# Reviewing a minibinder against a Flavobacteriales DUF4202 protein

The binder covers a largely helical surface of a DUF4202 domain-containing protein from Flavobacteriales, where hydrophobic side chains lie among many lysines and arginines. All structures and binding effects here come from computation, not measurement.

Target sequence: MKPTRFETAIALIDKVNSEDVNTYQVAGMAYPKELLYSQRMTRKLLQFEPNASKALQIAARAQHICRWRIPRDEYPMDRVGYLKWREILKKMHADLTTEILKQVDYDAEYIDRIRNIILKKRIKKMKNHKP

Starting binder: GESYEEEAEELENADSFEEKDRILKRFARRYLESEDEEEIEEFLRVFKRFLSKIFSNPESQTSFFLFLLDDAMEEEEEEEE

Co-folded model of the target and the binder:
Amino acid sequence: MKPTRFETAIALIDKVNSEDVNTYQVAGMAYPKELLYSQRMTRKLLQFEPNASKALQIAARAQHICRWRIPRDEYPMDRVGYLKWREILKKMHADLTTEILKQVDYDAEYIDRIRNIILKKRIKKMKNHKP
Amino acid sequence: GESYEEEAEELENADSFEEKDRILKRFARRYLESEDEEEIEEFLRVFKRFLSKIFSNPESQTSFFLFLLDDAMEEEEEEEE
């Protein structure tokens, strides 16, 4: 049975995150930290909404892709440095995910949808809303 | 520990966006770390009720939920400094 485009995209994201040199111990076994994070986020998303769109599932899986490649300590250990690090990471996650989605032939409009989710462009409306 | 229903009441009574944001992030962090089915069911009931007051469609609710979980994790990283 041939994997779908979605399944191929997820597998590529997982393959990259499986290279995380940082590990988390689960029952005495070491697992790549960002792989576990991405799998946990996917599980929690689907617990919340079993019918979550494929775009949201891709975003959940990819939003920390390759996070370890830009270590926190390469930036000043203060709030300004933390915020700069966060912005660089967000752009890297979005750009790398974009390249993966192109590799599996998603179109530009669909890629932009996922990119905007990863860059958190819609969160601004909620933070500015006063109920 | 405090139940999710008690935290939902705290959220509804919060007077500022900053207080609501702090409560939401604490809420999300507990959920992200939880493996207890009863806690998960309670969280889902409470949080979906809250989000349905703001968003009418499931895609918007789910998108905000995803942002909140990740944003809560990012704030935790800053606090470790």
């Amino acid at each position: 049975m041939k994997p779908t485009r979605f399944e191929t995209a997820i597998a590529l994201i997982d393959k990259v995150n499986s290279e995380d040199v940082n590990t988390y111990q689960v029952a005495g076994m070491a697992y790549p930290k960002e792989l576990l994070y991405s799998q946990r986020m996917t599980r929690k998303l689907l617990q919340f909404e079993p019918n979550a769109s494929k775009a949201l599932q891709i975003a959940a899986r990819a939003q920390h892709i390759c996070r370890w490649r830009i270590p926190r300590d390469e930036y000043p250990m203060d709030r300004v440095g933390y915020l700069k690090w966060r912005e660089i990471l967000k752009k890297m996650h979005a750009d790398l995910t974009t390249e993966i989605l192109k590799q599996v032939d998603y179109d530009a409009e669909y890629i932009d949808r996922i990119r905007n989710i990863i860059l958190k462009k819609r969160i601004k409306k909620m933070k500015n809303h006063k109920p | 520990g405090e139940s999710y229903e008690e935290e939902a009441e705290e959220l509804e009574n919060a007077d500022s966006f900053e207080e609501k944001d702090r409560i939401l992030k604490r809420f999300a962090r507990r959920y992200l770390e939880s493996e207890d089915e009863e806690e998960i069911e309670e969280f889902l009931r409470v949080f979906k009720r809250f989000l349905s007051k703001i968003f009418s469609n499931p895609e918007s609710q789910t998108s905000f939920f995803l942002f909140l979980l990740d944003d809560a994790m990012e704030e935790e990283e800053e606090e470790e400094e």

The starting design is the first lead. Residues belong to the binder unless marked as the target's.

## 1. Positions 66, 74 and 77

The first mutant has phenylalanine in place of Leu66, alanine in place of Glu74 and serine in place of Glu77. Leu66 touches target Ala59 and Ala60, while the glutamates pair with target Arg86, Lys120 and Arg67. Once these changes are in, predicted affinity is far lower. Phe66 reaches more residues, but the glutamates' salt bridges vanish. Crowding or lost charge pairing could be responsible.

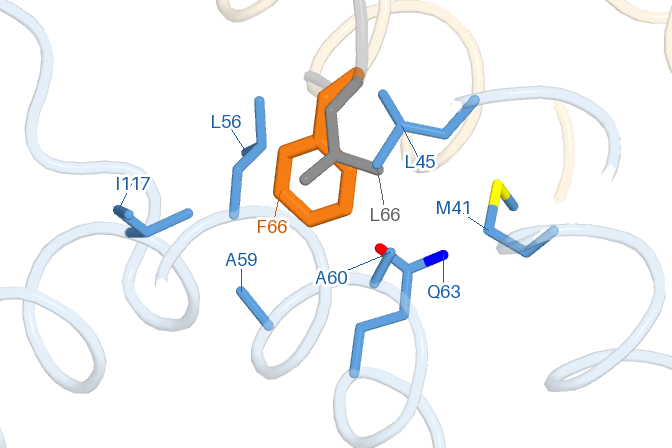
Phenylalanine (orange) in place of Leu66 (gray), with target Leu56, Ala59 and Ala60 (blue). Dashes in these pictures mark polar contacts in a single prediction; only those that persist from model to model count as bonds in the text.

## 2. Positions 34, 55 and 64

Alanine goes in place of Ser34, leucine in place of Phe55 and tyrosine in place of Phe64. Ser34's backbone hydrogen-bonds to target Lys44, and both phenylalanines touch target Met126. Following these changes, modelled binding roughly matches the current lead's. Ala34 loses its contact, but Leu55 and Tyr64 keep theirs, suggesting some freedom in hydrophobic shape.

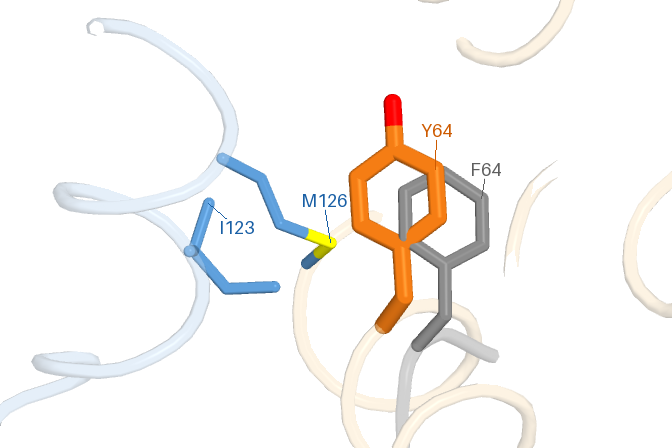
Tyrosine in place of Phe64, with target Ile123 and Met126.

## 3. Position 31

This mutant has lysine in place of Tyr31, which lies against target Lys44 and hydrogen-bonds to it and target Gln47. Put simply, the binder is predicted to stick less tightly. Lys31 makes no lasting contact, and neighbouring Leu32 and Ser34 disengage. A flexible positive side chain probably sits poorly beside another lysine.

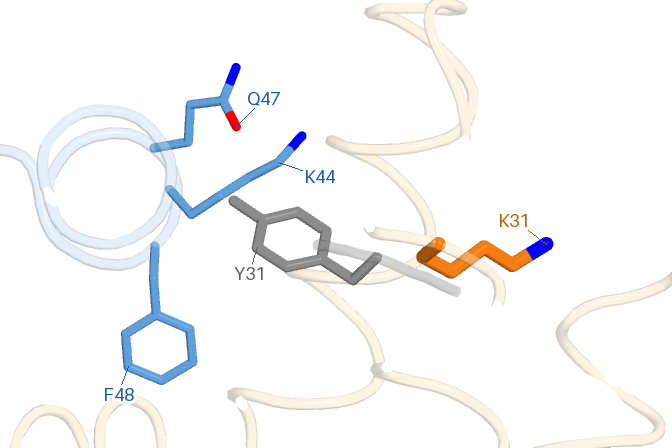
Lysine in place of Tyr31, with target Lys44, Gln47 and Phe48.

## 4. Position 63

Threonine goes in place of Ser63, which only grazes target Leu56. This renders the binder more potent in predicted binding, and the mutant becomes the current lead. Thr63 rests against target Leu56 and Ile123, so its extra methyl group probably fills a small hydrophobic gap.

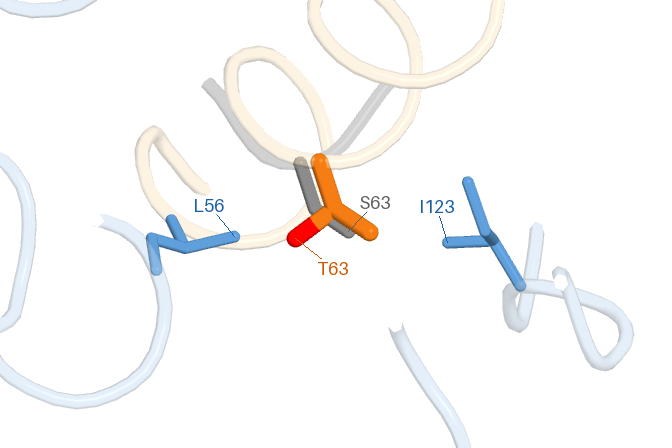
Threonine in place of Ser63, with target Leu56 and Ile123.

## 5. Positions 31, 74 and 78

The changes are leucine in place of Tyr31, aspartate in place of Glu74 and phenylalanine in place of Glu78. The originals contact target Lys44, Arg67 and Arg86, and Tyr82, respectively. Think of the set as roughly neutral for predicted binding; the lead stands. Leu31 still touches target Lys44, without hydrogen bonds, Asp74 keeps the salt bridges, and Phe78 adds target Arg79. Gains and losses may cancel.

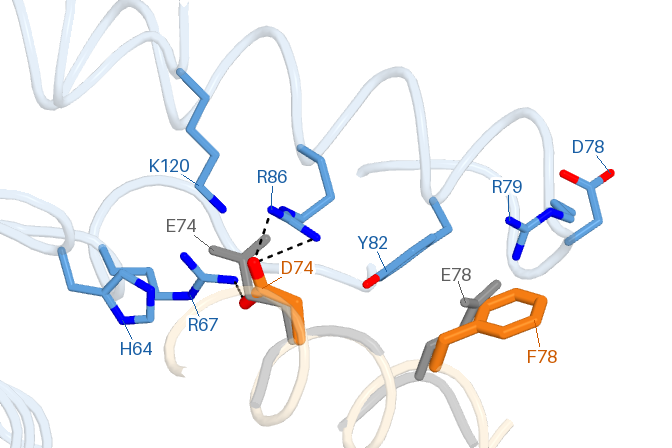
Aspartate in place of Glu74 and phenylalanine in place of Glu78, with target Arg67, Arg79, Tyr82 and Arg86.

## 6. Positions 48, 62 and 66

Here isoleucine is in place of Lys48, phenylalanine in place of Thr62 and methionine in place of Leu66. Lys48 hydrogen-bonds to target Phe48's backbone, Thr62 nestles among target Leu45, Phe48, Glu49 and Leu56, and Leu66 touches target Ala60. With these changes, computed binding comes out far weaker. No reliable complex emerges to inspect, though a ring could plausibly overfill Thr62's enclosed site.

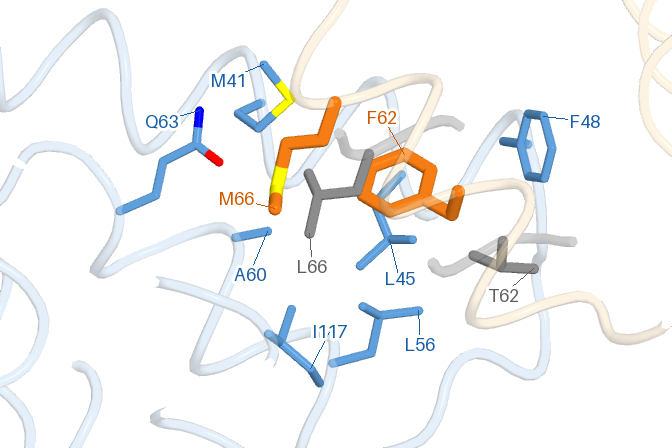
Methionine in place of Leu66 and phenylalanine in place of Thr62, with target Leu45, Phe48, Leu56 and Ala60.

## 7. Positions 48, 53 and 55

This mutant carries arginine in place of Lys48, glutamine in place of Lys53 and tyrosine in place of Phe55. Lys48 engages target Phe48, Lys53 has no regular partner, and Phe55 touches target Ile123 and Lys125. Once these are in, expected affinity is higher, making this the current lead. Arg48 adds a hydrogen bond to target Gln47's backbone, Tyr55 also reaches target Lys124, and Gln53 removes positive charge near a lysine-rich loop. Any of them could contribute.

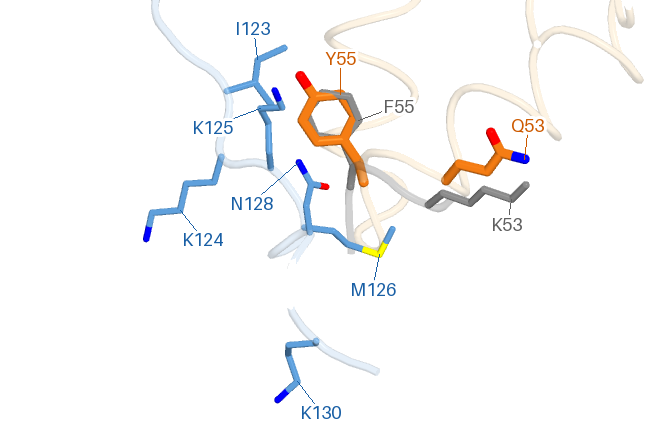
Tyrosine in place of Phe55 and glutamine in place of Lys53, with target Ile123, Lys124, Lys125 and Met126.

## 8. Positions 44, 73 and 78

Alanine goes in place of Leu44, glutamine in place of Met73 and tryptophan in place of Glu78. Leu44 touches target Gln47 and Phe48, Met73 meets target Tyr37, and Glu78 contacts target Tyr82 and pairs with target Arg79. Following these changes, the target is predicted to be bound better, and all three carry forward. Ala44 keeps only target Phe48, Gln73 retains its partner, and Trp78 spreads across target Asp78, Arg79 and Tyr82. The broad ring may outweigh the lost salt bridge, though its effect is not isolated.

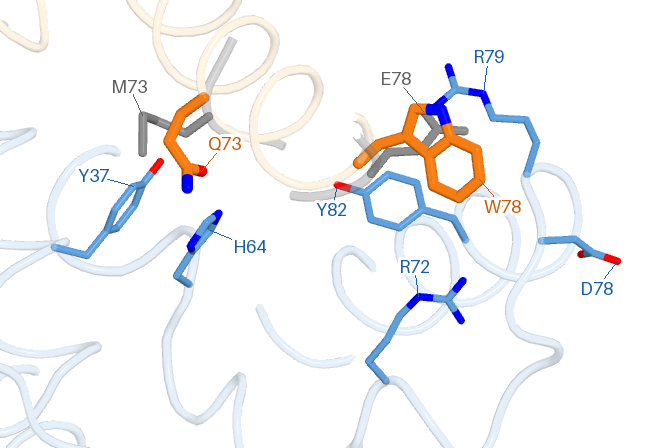
Tryptophan in place of Glu78 and glutamine in place of Met73, with target Tyr37, Asp78, Arg79 and Tyr82.

## 9. Positions 66, 77 and 81

The changes are valine in place of Leu66, isoleucine in place of Glu77 and aspartate in place of Glu81. Leu66 touches target Met41 and Ala60, while the glutamates pair with target Arg67 and Arg72. Put simply, the modelled binder sticks less tightly. Val66 shifts to target Leu45 and Leu56, and the other two lose contact, perhaps because isoleucine lacks charge and aspartate lacks reach.

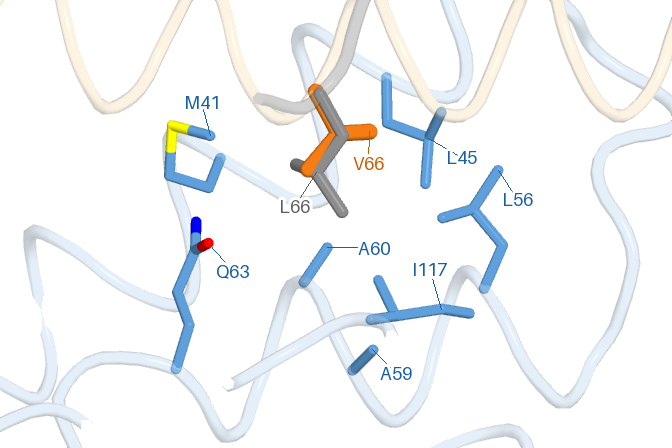
Valine in place of Leu66, with target Met41, Leu45, Leu56 and Ala60.

## 10. Positions 40, 69 and 78

This mutant has serine in place of Ile40, tyrosine in place of Leu69 and methionine in place of Trp78. These touch target Gln47, Met41, and the Tyr82 patch, respectively. The set renders the binder far less potent in predicted binding. Ser40 hydrogen-bonds to target Lys44 instead, Tyr69 keeps its partner, and Met78 loses target Asp78. Poorer packing may contribute, but these modest shifts hardly explain so large a drop.

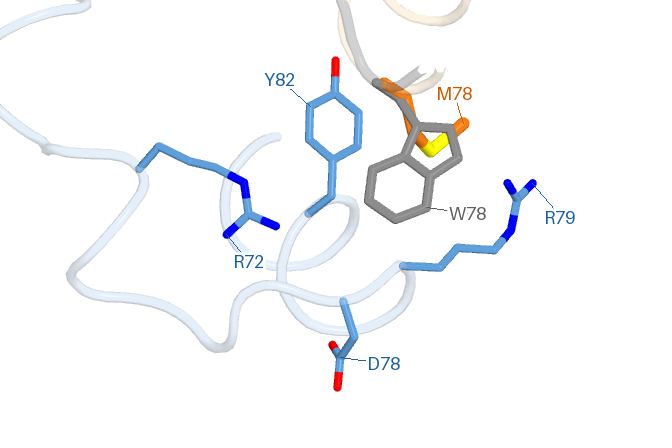
Methionine in place of Trp78, with target Asp78, Arg79 and Tyr82.

## 11. Positions 44, 47 and 78

Leucine returns in place of Ala44 and glutamate in place of Trp78, alongside methionine in place of Phe47. Ala44 and Phe47 touch target Phe48, and Trp78 covers the target's Tyr82 patch. Think of this as a predicted downgrade to binding. Leu44 regains target Gln47, but Met47 only brushes target Phe48, and Glu78 touches only target Tyr82. Losing either aromatic ring could account for it.

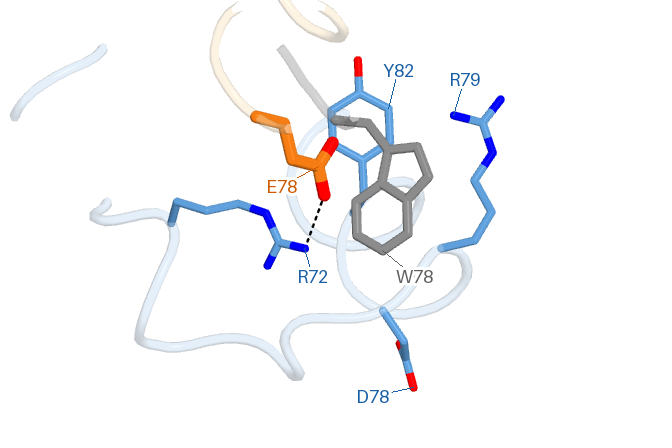
Glutamate in place of Trp78, with target Asp78, Arg79 and Tyr82.

## 12. Positions 31, 40 and 47

Asparagine goes in place of Tyr31, valine in place of Ile40 and tyrosine in place of Phe47. The originals lie against target Lys44, Gln47 and Phe48, respectively. With these changes, predicted binding comes out far weaker. Asn31 keeps only a backbone hydrogen bond, and the other two scarcely reach the target. Packing seems to loosen all along this target helix.

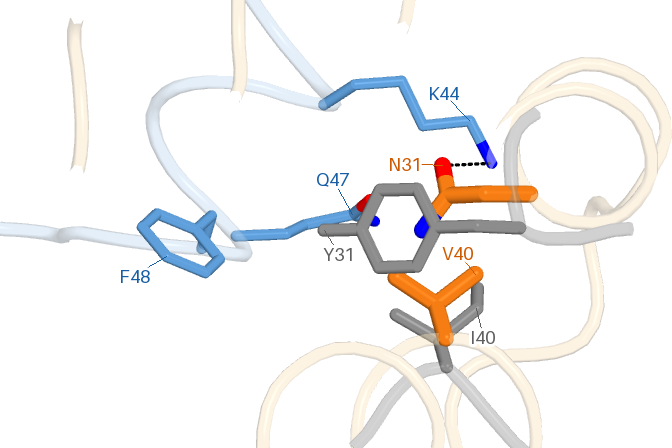
Asparagine in place of Tyr31 and valine in place of Ile40, with target Lys44, Gln47 and Phe48.

## 13. Positions 31, 57 and 59

Here glutamate is in place of Tyr31, tyrosine in place of Asn57 and aspartate in place of Glu59. Tyr31 engages target Lys44 and Phe48, Asn57 is free, and Glu59 contacts target Ser53, Leu56 and Arg113. Once these are in, computed affinity is far lower. Glu31 hardly meets target Lys44, Tyr57 finds target Lys120, and Asp59 keeps its polar bonds but loses target Leu56. Opposite charge apparently cannot substitute for packing at position 31.

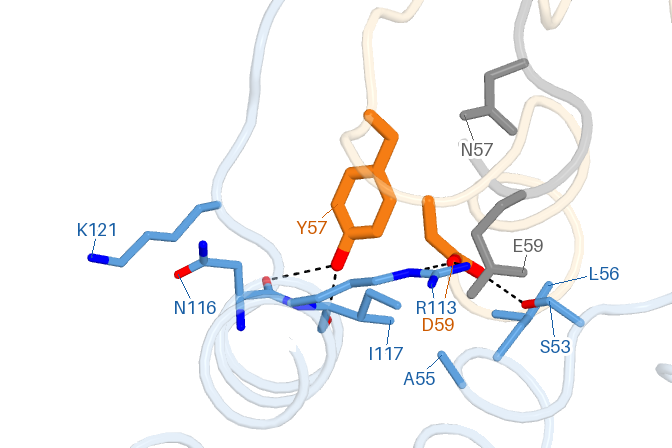
Aspartate in place of Glu59 and tyrosine in place of Asn57, old binder overlaid on the new pose, with target Ser53, Leu56 and Arg113.

## 14. Positions 56, 67 and 73

The changes are asparagine in place of Ser56, tyrosine in place of Phe67 and glutamate in place of Gln73. Ser56 skims target Met126, Phe67 touches target Ile117, Lys120 and Ile123, and Gln73 meets target Tyr37. Following these changes, the target is expected to be bound about as well as by the current lead, which stays. Asn56 makes no contact, while Tyr67 and Glu73 preserve their packing. Tyr67's added hydrogen bond to target Arg122's backbone brings no evident net gain.

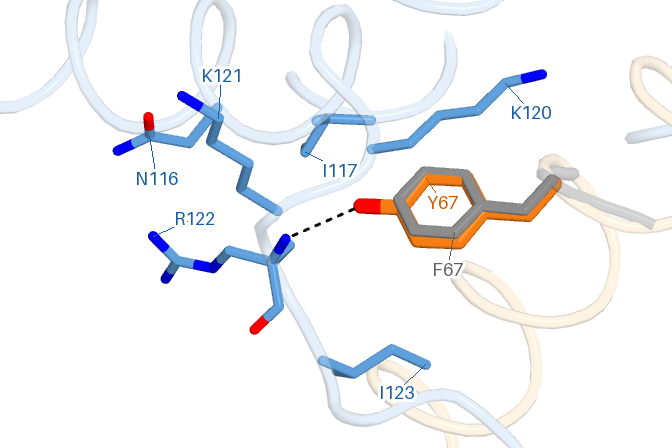
Tyrosine in place of Phe67, with target Ile117, Lys120, Arg122 and Ile123.

## 15. Positions 57, 64 and 70

Glutamate goes in place of Asn57, methionine in place of Phe64 and serine in place of Asp70. Asn57 is free, Phe64 touches target Ile123, and Asp70 bonds to target Tyr37, His64 and Lys120. Put simply, the binder is predicted to stick much as before, so the lead stands. Glu57 stays free, Met64 keeps its contact, and Ser70 hydrogen-bonds only to target Lys120. Glu74 now pairs with that lysine, possibly compensating.

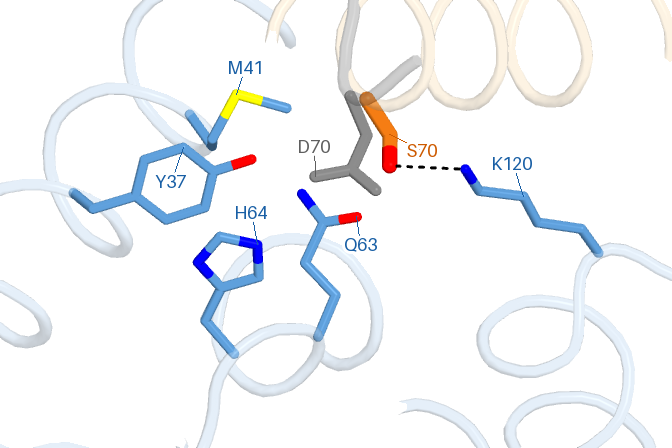
Serine in place of Asp70, with target Tyr37, His64 and Lys120.

## 16. Positions 63, 67 and 73

This mutant has serine in place of Thr63, tyrosine in place of Phe67 and methionine in place of Gln73. The first two touch target Ile117 and Ile123, and the third target Tyr37. The set renders the binder about equally potent in predicted binding and is not kept. All three lose some packing, but Glu75 gains salt bridges to target Arg79 and Arg86. These may mask threonine's earlier advantage, or that advantage may depend on context.

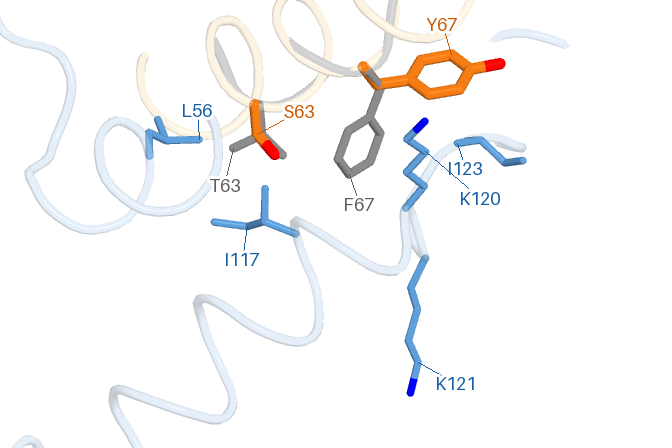
Tyrosine in place of Phe67 and serine in place of Thr63, with target Leu56, Ile117 and Ile123.

## 17. Positions 35, 40 and 74

Valine goes in place of Glu35, aspartate in place of Ile40 and lysine in place of Glu74. Glu35 grazes target Arg43, Ile40 touches target Gln47, and Glu74 pairs with target Arg86. Think of this as a downgrade to modelled binding. Val35 makes no contact and Asp40 gains a salt bridge to target Lys44. Lys74 hydrogen-bonds to target His64 but brings positive charge near target Arg67, a likely cost.

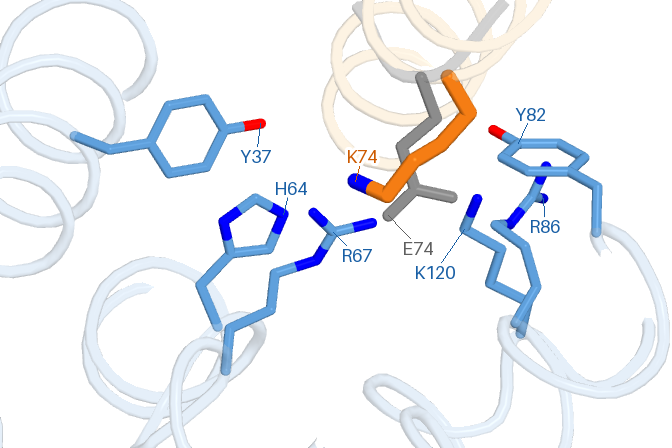
Lysine in place of Glu74, with target His64, Arg67 and Arg86.

## What the predictions favor

The best design is mutant 8, with Ala44, Arg48, Gln53, Tyr55, Thr63, Gln73 and Trp78. Its interface is modelled with confidence, and its predicted binding is far better than the start's.

Final binder: GESYEEEAEELENADSFEEKDRILKRFARRYLESEDEEEIEEFARVFRRFLSQIYSNPESQTTFFLFLLDDAQEEEEWEEE

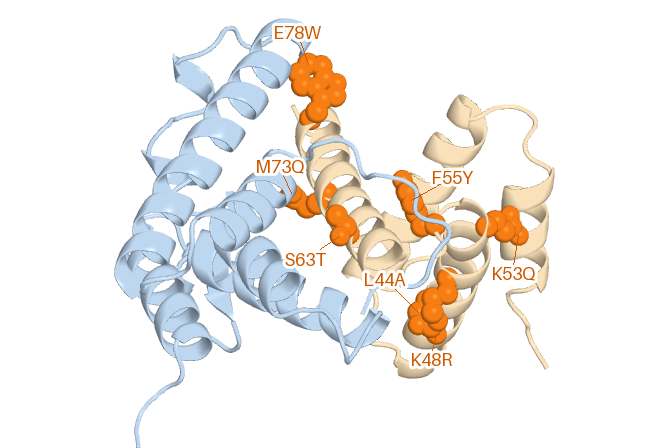
The final complex, with the target pale blue, the binder pale orange and changed side chains as orange spheres.

Along the target helix bearing Lys44 and Phe48, the predictions favor Tyr31, Ile40, Phe47 and Arg48. Leucine at 31 is tolerated in combination, whereas every mutant with lysine, asparagine or glutamate there fares worse.

In the hydrophobic centre, they favor compact threonines at 62 and 63 and leucines at 66 and 69, with Tyr55 and an aromatic at 67 beside target Ile123. Toward the binder's tail, they favor tryptophan at 78 over target Tyr82, and acids at 74, 77 and 81 facing target arginines. Positions 64, 70 and 73 appear more forgiving.

The predictions argue against bulky rings at 62, 66 or 69, against removing the tail's salt bridges, and against positive charge at 31 or 74. Only the changes to lysine at 31 and threonine at 63 are tested alone, so the other preferences remain inferences from combined changes.